Scientist: The target is a DUF4250 domain-containing protein from Verrucomicrobiota: MKLSNFQSMDPHLLVGLVNTALRNDFEDLEDLVATHDLDKESLEQKLSDAGYAYVASINQFRSAGTSSD

The starting nanobody, numbered sequentially along its chain, is: EVQVVESGGGLVQPGGSLRLSCAASGFTSGAIVSIQAWYRQAPGNQHERVAIIDTDGNAAYRDSVKGRFTISRDNAKNTGYLQMNSLKSEDTAVYYCATEWVYTSGGYWSEQYWGQGTQVTVSS

Modelled complex:
């Protein structure tokens, strides 16, 4: 499934695709969304609804620790 | 072609332990296993996600297995593991390994591959 189709992806798989892209080719989330012409807020919301938040210091989405609460 | 093979299932008493393995092979250039997950399905039930782990070792679990199951992975071997402790009869199911492979050349896209399943039976 392509990154441009993120709205239809399982967020637990989407996070894998997005984090791989960030790790390999993009300096930050802004670079990723600008390059692929994605809506940043929509992407962040979809991942946030599944418990993932963007952590700028590591340029990755991570579980927000909801399992520990 | 990518292949995913589970192993480690079997018959065990309540309170017992099993360790499942998931080996992925058939490497293609530029592909990364981004997500390794375990699903299970008992007869008459829908399949359900049990545990998921990313390349950095960050894991998430179904509430009913938290504290009893531990997912891990060896990125160098493209192999995932599920350590199942304190097993209960309700854990009886066929366990499936699923992998997400991310391809970076020619854009960003992913494919999902599943194994054939390994039976886990918890019975006194």
């Amino acid at each position: 499934m392509k990154l441009s189709n993120f709205q239809s992806m399982d967020p637990h798989l989407l996070v894998g695709l997005v984090n791989t892209a960030l790790r390999n080719d993009f300096e930050d989330l802004e670079d990723l969304v600008a390059t692929h012409d994605l809506d940043k807020e929509s992407l962040e919301q979809k991942l946030s609804d599944a418990g993932y938040a963007y952590v700028a210091s590591i340029n990755q989405f991570r579980s927000a620790g909801t399992s520990s609460d | 072609e990518v292949q995913v093979v589970e192993s480690g299932g079997g018959l065990v008493q309540p309170g017992g332990s099993l360790r499942l393995s998931c080996a992925a092979s058939g490497f293609t250039s530029g592909a990364i296993v981004s997500i390794q997950a375990w699903y299970r399905q008992a007869p008459g039930n829908q399949h359900e996600r049990v545990a998921i782990i990313d390349t950095d070792g960050n894991a998430a679990y179904r509430d009913s297995v938290k504290g009893r199951f531990t997912i891990s992975r060896d990125n160098a071997k493209n192999t995932g593991y599920l350590q199942m402790n304190s097993l209960k009869s309700e854990d009886t199911a066929v366990y499936y390994c699923a992998t997400e492979w991310v391809y970076t050349s020619g854009g960003y896209w992913s494919e999902q591959y599943w194994g054939q399943g390994t039976q886990v039976t918890v019975s006194s």

Colleague: Every structure and binding outcome here is computed, and none is measured.

Scientist: Give me a call on changing the binder's isoleucine 35 to leucine and glutamate 100 to aspartate: keep, cut, or indifferent?

Colleague: Cut; predicted binding worsens. Ile35 in CDR1 rests against target Leu13 and Gly16, and Glu100 in CDR3 also meets Leu13. The variant has no reliable pose, and neither substitution can be singled out. The starting design stays the template, the best so far, on which each step builds.

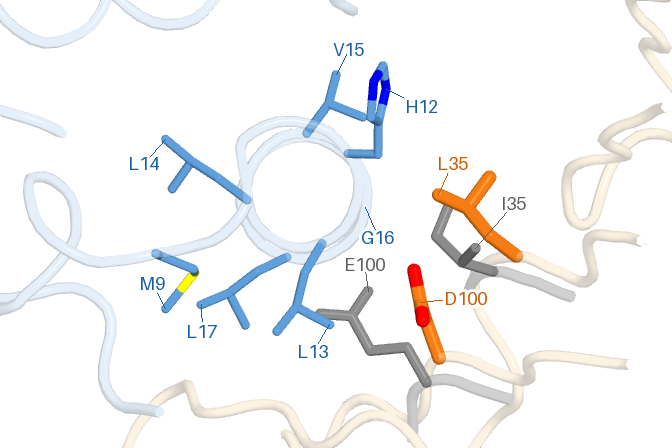
Isoleucine 35 to leucine and glutamate 100 to aspartate near target Leu13 and Gly16, with old side chains gray, new ones orange and target residues blue. Here and below, any dashes link polar atoms that lie close in one sampled model; the discussion ignores those that don't recur across predictions.

Scientist: Assess whether isoleucine 32 to methionine with serine 34 to glutamate damages binding.

Colleague: It does; modelled binding suffers. In CDR1, Ile32 grazes target Thr20 and Asn24, while Ser34 lies against Gly16. Glutamate may be too large there, but the paired variant cannot be placed with confidence.

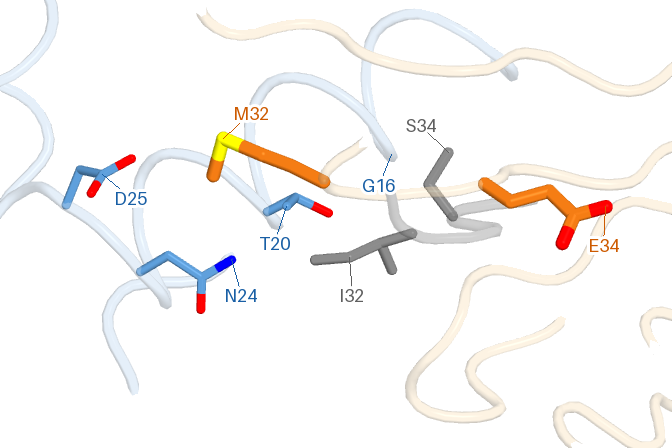
Isoleucine 32 to methionine and serine 34 to glutamate near target Gly16, Thr20 and Asn24.

Scientist: For serine 110 to aspartate, which way does binding move?

Colleague: Sharply downward, in the prediction. Ser110 in CDR3 shares a backbone hydrogen bond with target Met1. Aspartate could in principle keep that bond, and without a dependable pose the loss is unexplained.

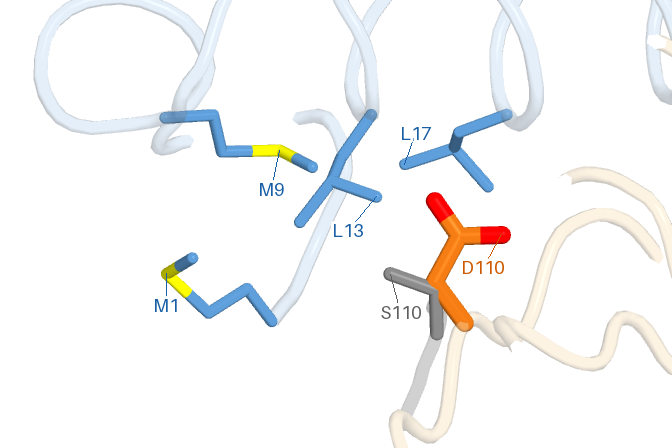
Serine 110 to aspartate, overlaid on the template's pose near target Met1.

Scientist: Is tryptophan 109 to tyrosine an upgrade over the template?

Colleague: No, it's a predicted sideways move, so Trp109 stays. Either ring at this CDR3 position leans on target Lys2, suggesting that the smaller aromatic is enough.

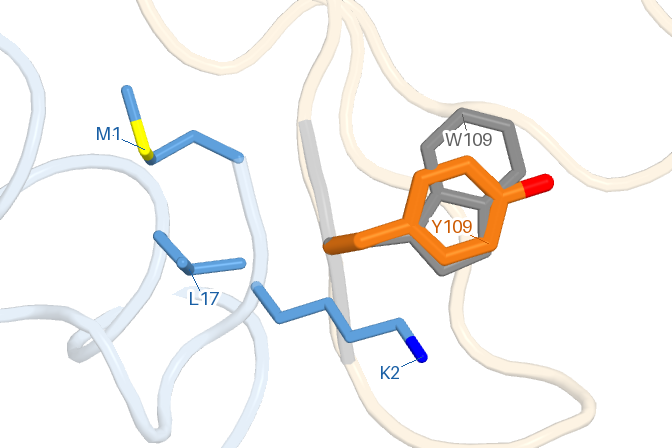
Tryptophan 109 to tyrosine beside target Lys2.

Scientist: Would one anticipate weaker binding from aspartate 54 to methionine?

Colleague: No; much better binding is predicted, and this becomes the template. Asp54 in CDR2 only brushes target Arg62, whereas Met54 settles against target Val15 and Tyr52. A flexible nonpolar chain probably suits that hydrophobic patch better than a short acid.

Elsewhere, binder Arg49 and Asn58 gain hydrogen bonds to the target backbone at Ser68 and Ser63, respectively. Binder Thr55 trades its hydrogen bond to target Arg23 for packing, Asp56 loses its salt bridge to that arginine, and Ile35 leaves target Leu13.

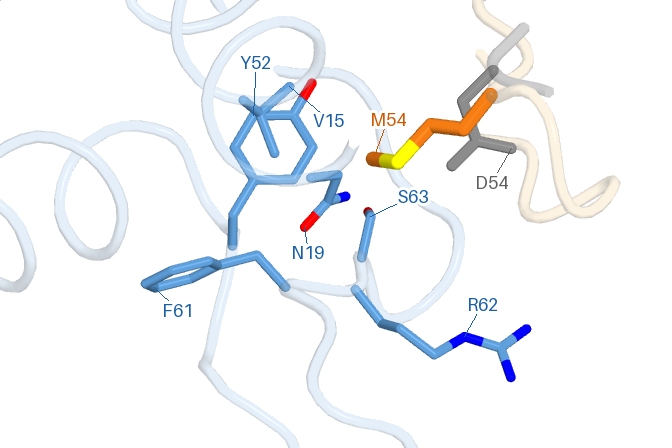
Aspartate 54 to methionine near target Val15, Tyr52 and Arg62.

Scientist: Keep, cut, or indifferent on serine 34 to leucine with threonine 55 to serine?

Colleague: Cut; computed binding worsens greatly. The template's Ser34 meets target Gly16, and its Thr55 meets target Arg23. Leucine may crowd the target helix, though there is no trustworthy pose to show it.

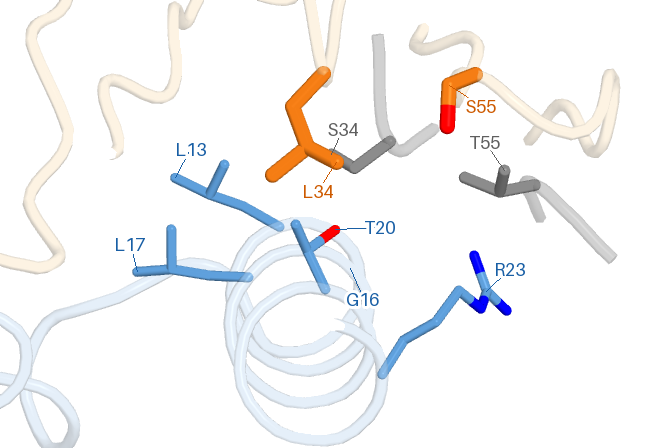
Serine 34 to leucine and threonine 55 to serine near target Gly16 and Arg23.

Scientist: Does threonine 55 to serine with alanine 60 to aspartate damage binding?

Colleague: It does; predicted binding suffers badly. In CDR2, Ser55 hydrogen-bonds to target Arg23 where threonine packs. Ala60 lies along target Gly65, Thr66 and Ser67, but Asp60 meets Ser63 instead, and binder Arg49 and Tyr61 lose hydrogen bonds to that loop. Disturbing the loop is a plausible cause, though neither substitution is isolated.

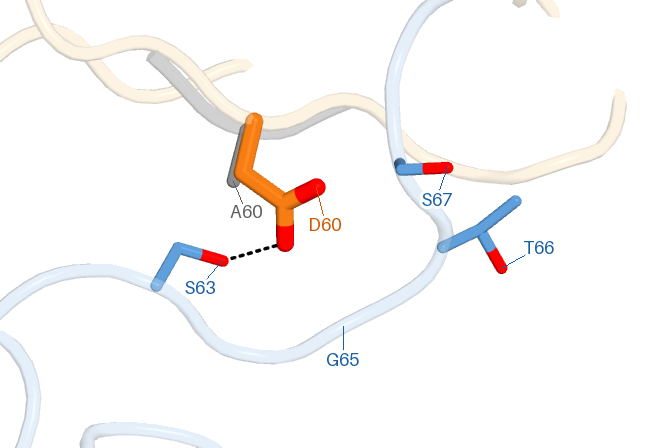
Alanine 60 to aspartate beside target Ser63, Gly65, Thr66 and Ser67.

Scientist: Indicate the direction of any change for serine 34 to glutamine.

Colleague: Steeply downward for modelled binding. Ser34 fits against target Gly16, while the variant finds no convincing pose. Glycine lets a partner come very close, so there is probably little room, which fits the glutamate and leucine variants too.

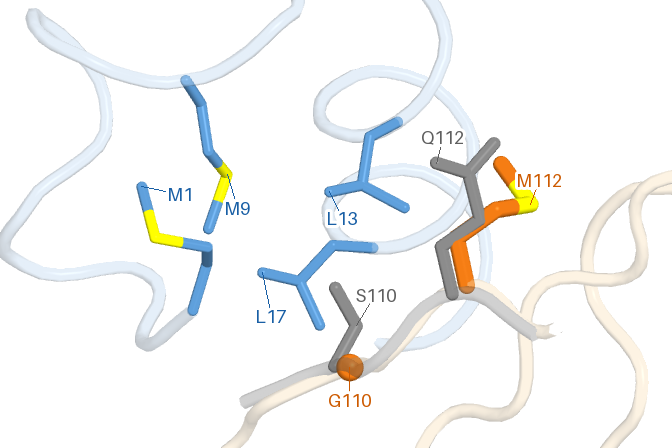
Serine 110 to glycine and glutamine 112 to methionine near target Met1 and Leu13.

Scientist: Return to the step that comes just before that glutamine variant: is serine 110 to glycine with glutamine 112 to methionine an upgrade over the same template?

Colleague: No, it's a large predicted downgrade. In CDR3, Ser110 bonds to the backbone of target Met1, and Gln112 rests on target Leu13. Glycine might loosen the loop, but the placement is uncertain and either substitution could be responsible. Neither this pair nor Gln34 carries forward.

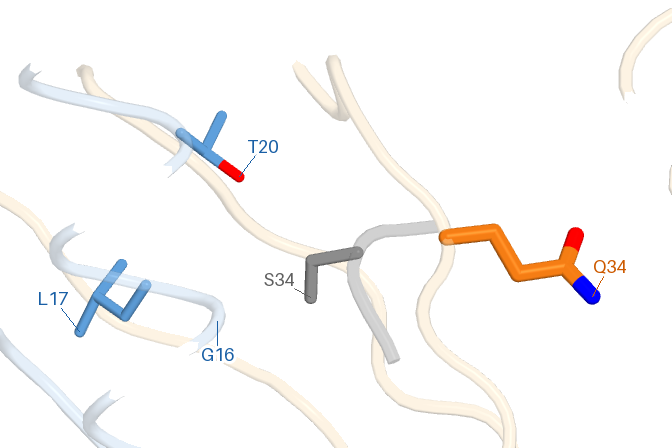
Serine 34 to glutamine, overlaid on the template's pose near target Gly16.

Scientist: Would one anticipate weaker binding from tyrosine 108 to tryptophan with glutamine 112 to tyrosine?

Colleague: Yes, far weaker binding is expected. Tyr108 in CDR3 nestles among target Leu3, Leu17, Thr20, Ala21 and Phe26 and hydrogen-bonds to Asp25, while Gln112 touches target Leu13. The bulkier replacements may not fit, but no credible pose emerges.

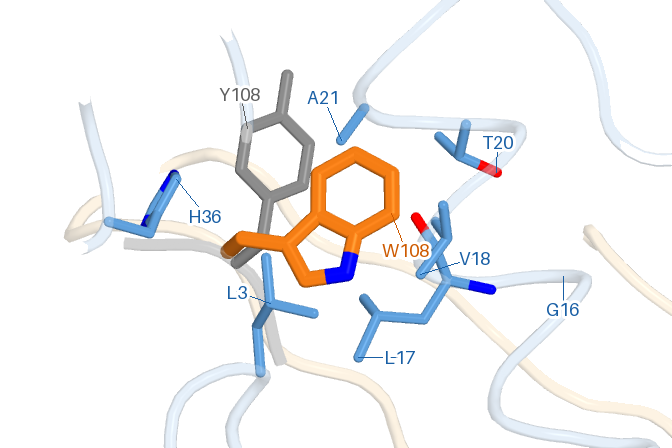
Tyrosine 108 to tryptophan, overlaid on the template's pose near target Leu3, Leu17 and Ala21.

Scientist: Give me a call on isoleucine 35 to tyrosine.

Colleague: Cut; predicted binding falls steeply. Ile35 sits against target Gly16, where a large ring may be hard to accommodate. The variant's position on the target is unresolved.

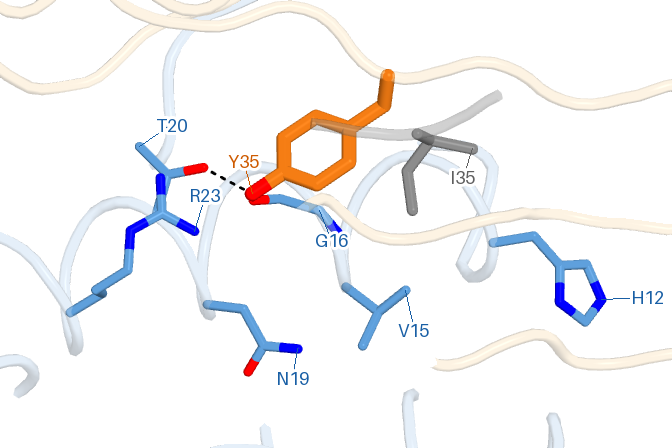
Isoleucine 35 to tyrosine near target His12 and Gly16.

Scientist: Assess whether valine 102 to tyrosine damages binding.

Colleague: It does, severely, in the prediction. Val102 in CDR3 fits against target Leu17 and Thr20. Tyrosine probably overfills that space, although no reliable pose confirms it.

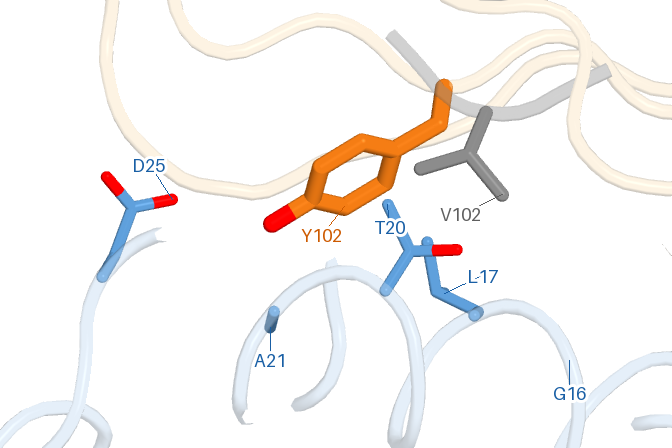
Valine 102 to tyrosine near target Leu17 and Thr20.

Scientist: Which way does binding move for glutamine 36 to methionine with aspartate 56 to glutamate?

Colleague: Upward: predicted binding improves, and both enter the template. Asp56 in CDR2 only skims target Arg62, whereas the longer Glu56 packs against target Arg23 and forms a salt bridge with it. Binder Ile32 also settles onto target Thr20. Position 36 in CDR1 has no lasting target contact either way, so the bridge is the more visible explanation, but Met36 may contribute.

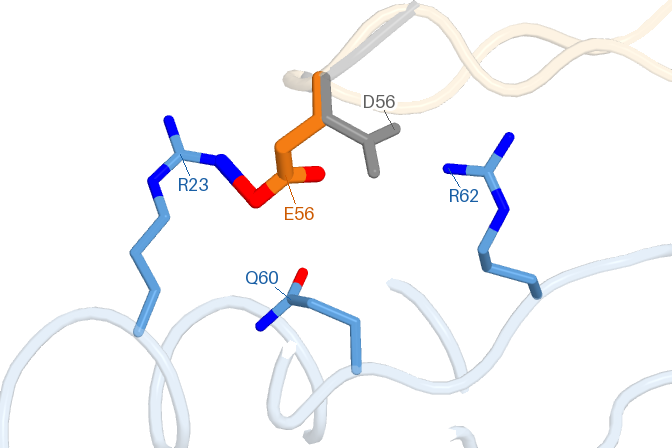
Aspartate 56 to glutamate near target Arg23 and Arg62.

Scientist: Is isoleucine 32 to threonine an upgrade?

Colleague: No, computed binding moves sideways, and Ile32 stays. Its packing against target Thr20 gives way to glancing contact with Thr20 and Arg23, suggesting that this packing matters little.

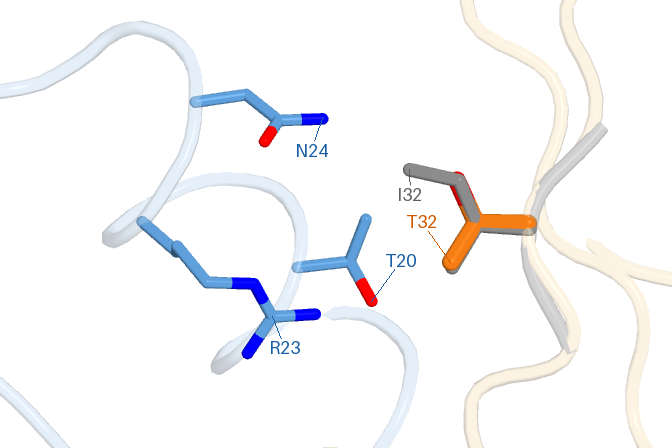
Isoleucine 32 to threonine near target Thr20 and Arg23.

Scientist: On this template, would one anticipate weaker binding from threonine 55 to serine with alanine 60 to aspartate?

Colleague: Yes, weaker binding is predicted. Ser55 again swaps packing for a hydrogen bond to target Arg23. Asp60 hydrogen-bonds to target Ser63 but gives up the stretch from Gly65 to Ser67, where binder Arg49 and Tyr61 also lose hydrogen bonds. The new bonds apparently don't repay those losses.

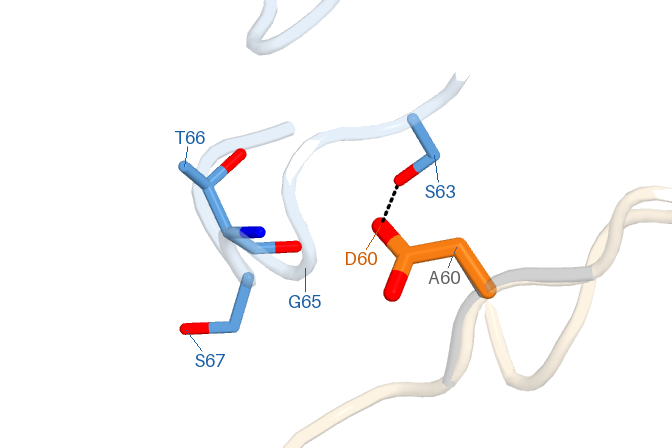
Alanine 60 to aspartate near target Ser63, Gly65 and Ser67.

Scientist: Keep, cut, or indifferent on isoleucine 35 to methionine?

Colleague: Cut; modelled binding is far worse. Met35 loses isoleucine's contact with target Gly16 and only grazes His12 and Leu13. Binder Met54 leaves target Tyr52, although binder Lys66 gains a hydrogen bond to the backbone of target Gly65. Alongside the leucine and tyrosine variants, this suggests isoleucine's particular shape matters.

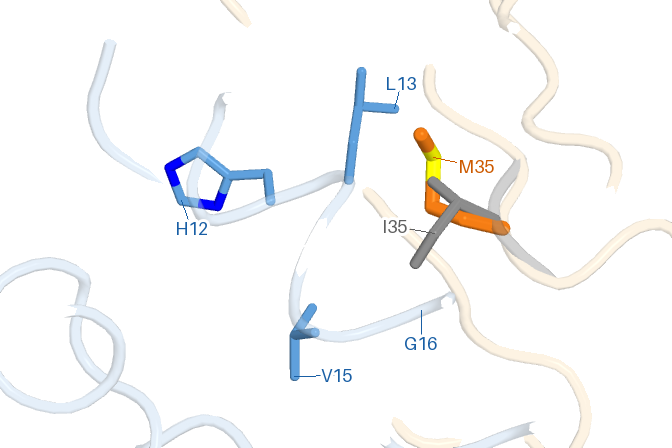
Isoleucine 35 to methionine near target His12, Leu13 and Gly16.

Scientist: Does tryptophan 101 to leucine with threonine 104 to arginine damage binding?

Colleague: It doesn't; predicted binding improves, and both CDR3 substitutions join the template. Trp101, Leu101 and Thr104 make no consistent target contact, but Arg104 reaches target Asp25 in a salt bridge. That charge pairing plausibly helps, though its share can't be separated from leucine's.

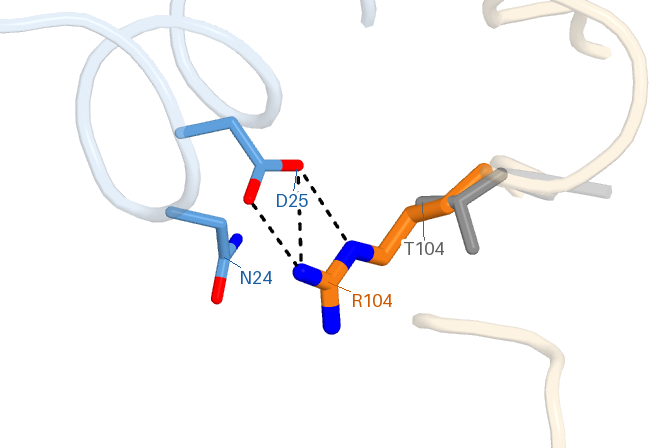
Threonine 104 to arginine near target Asn24 and Asp25.

Scientist: Indicate the direction of any change for tyrosine 108 to phenylalanine.

Colleague: Downward: computed binding deteriorates greatly. Phe108 keeps the backbone bond to target Leu3 and still meets Ala21, Asp25 and Phe26. It loses the hydrogen bond to Asp25 and the packing against Leu3, Leu17 and Thr20, while binder Lys66 stops packing against target Thr66. Only a hydroxyl is removed, so that group probably helps seat the whole ring.

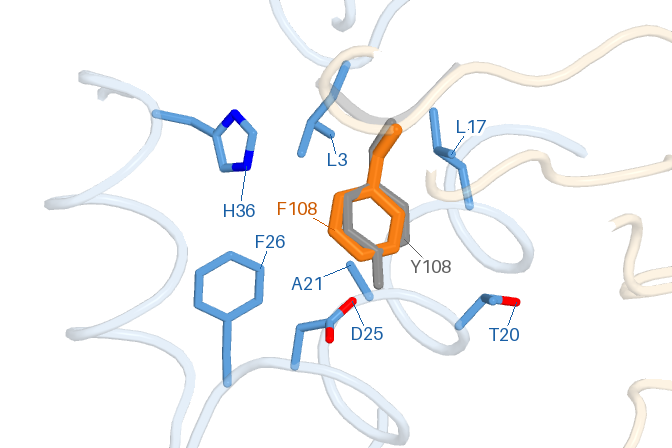
Tyrosine 108 to phenylalanine among target Leu3, Leu17, Asp25 and Phe26.

Scientist: Is arginine 104 to lysine with glutamine 112 to tyrosine an upgrade?

Colleague: No, it's a predicted downgrade. Lys104 retains the salt bridge to target Asp25, and Tyr112 still rests on target Leu13. Binder Ile52 loses its packing against target His12, but the contacts don't reveal which substitution is responsible.

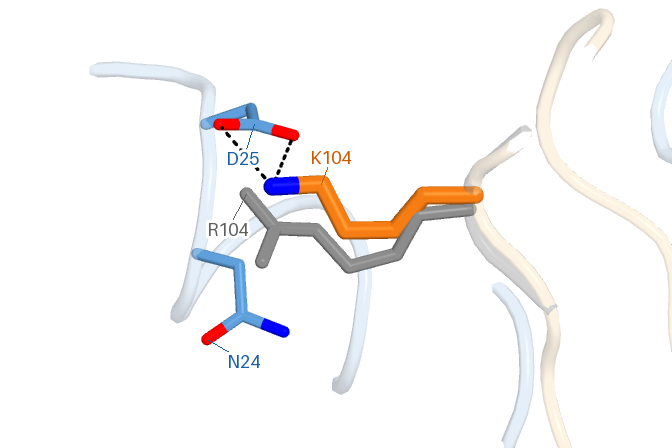
Arginine 104 to lysine near target Asn24 and Asp25.

Scientist: Which design ranks best overall?

Colleague: The one carrying Met36, Met54, Glu56, Leu101 and Arg104, which has a confidently modelled interface and far better predicted binding than the start: EVQVVESGGGLVQPGGSLRLSCAASGFTSGAIVSIMAWYRQAPGNQHERVAIIMTEGNAAYRDSVKGRFTISRDNAKNTGYLQMNSLKSEDTAVYYCATELVYRSGGYWSEQYWGQGTQVTVSS

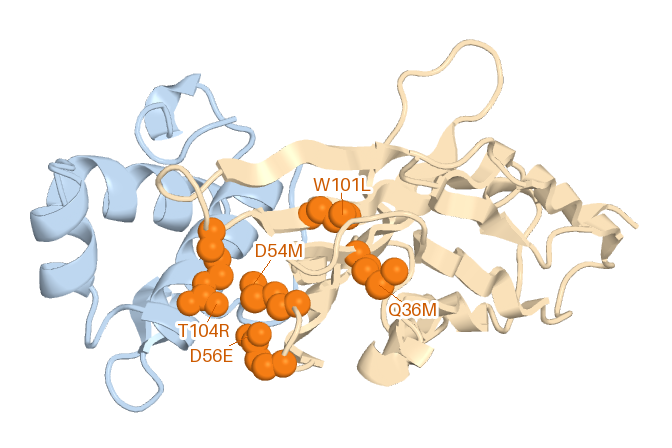
The whole final complex, with the target pale blue, the binder pale orange and side chains that differ from the start as orange spheres.

Scientist: What does this target want from a binder?

Colleague: The predictions favor methionine at binder position 54, against target Val15 and Tyr52, and tyrosine at 108, with its hydroxyl available to target Asp25. They also favor long charged side chains, Glu56 facing target Arg23 and Arg104 facing target Asp25, though each arrives with a second substitution.

Along the target helix around Gly16 and Leu17, they prefer a small Ser34 and the branched Ile35 and Val102. They also favor keeping Ser110 and, on evidence from paired substitutions only, Thr55, Ala60, Glu100 and Gln112. Position 32 tolerates threonine, and 109 tolerates tyrosine. They disfavor extra bulk against that helix, aspartate at 110, and changes that cost the hydrogen bonds from binder Arg49 and Tyr61 to the target's C-terminal loop.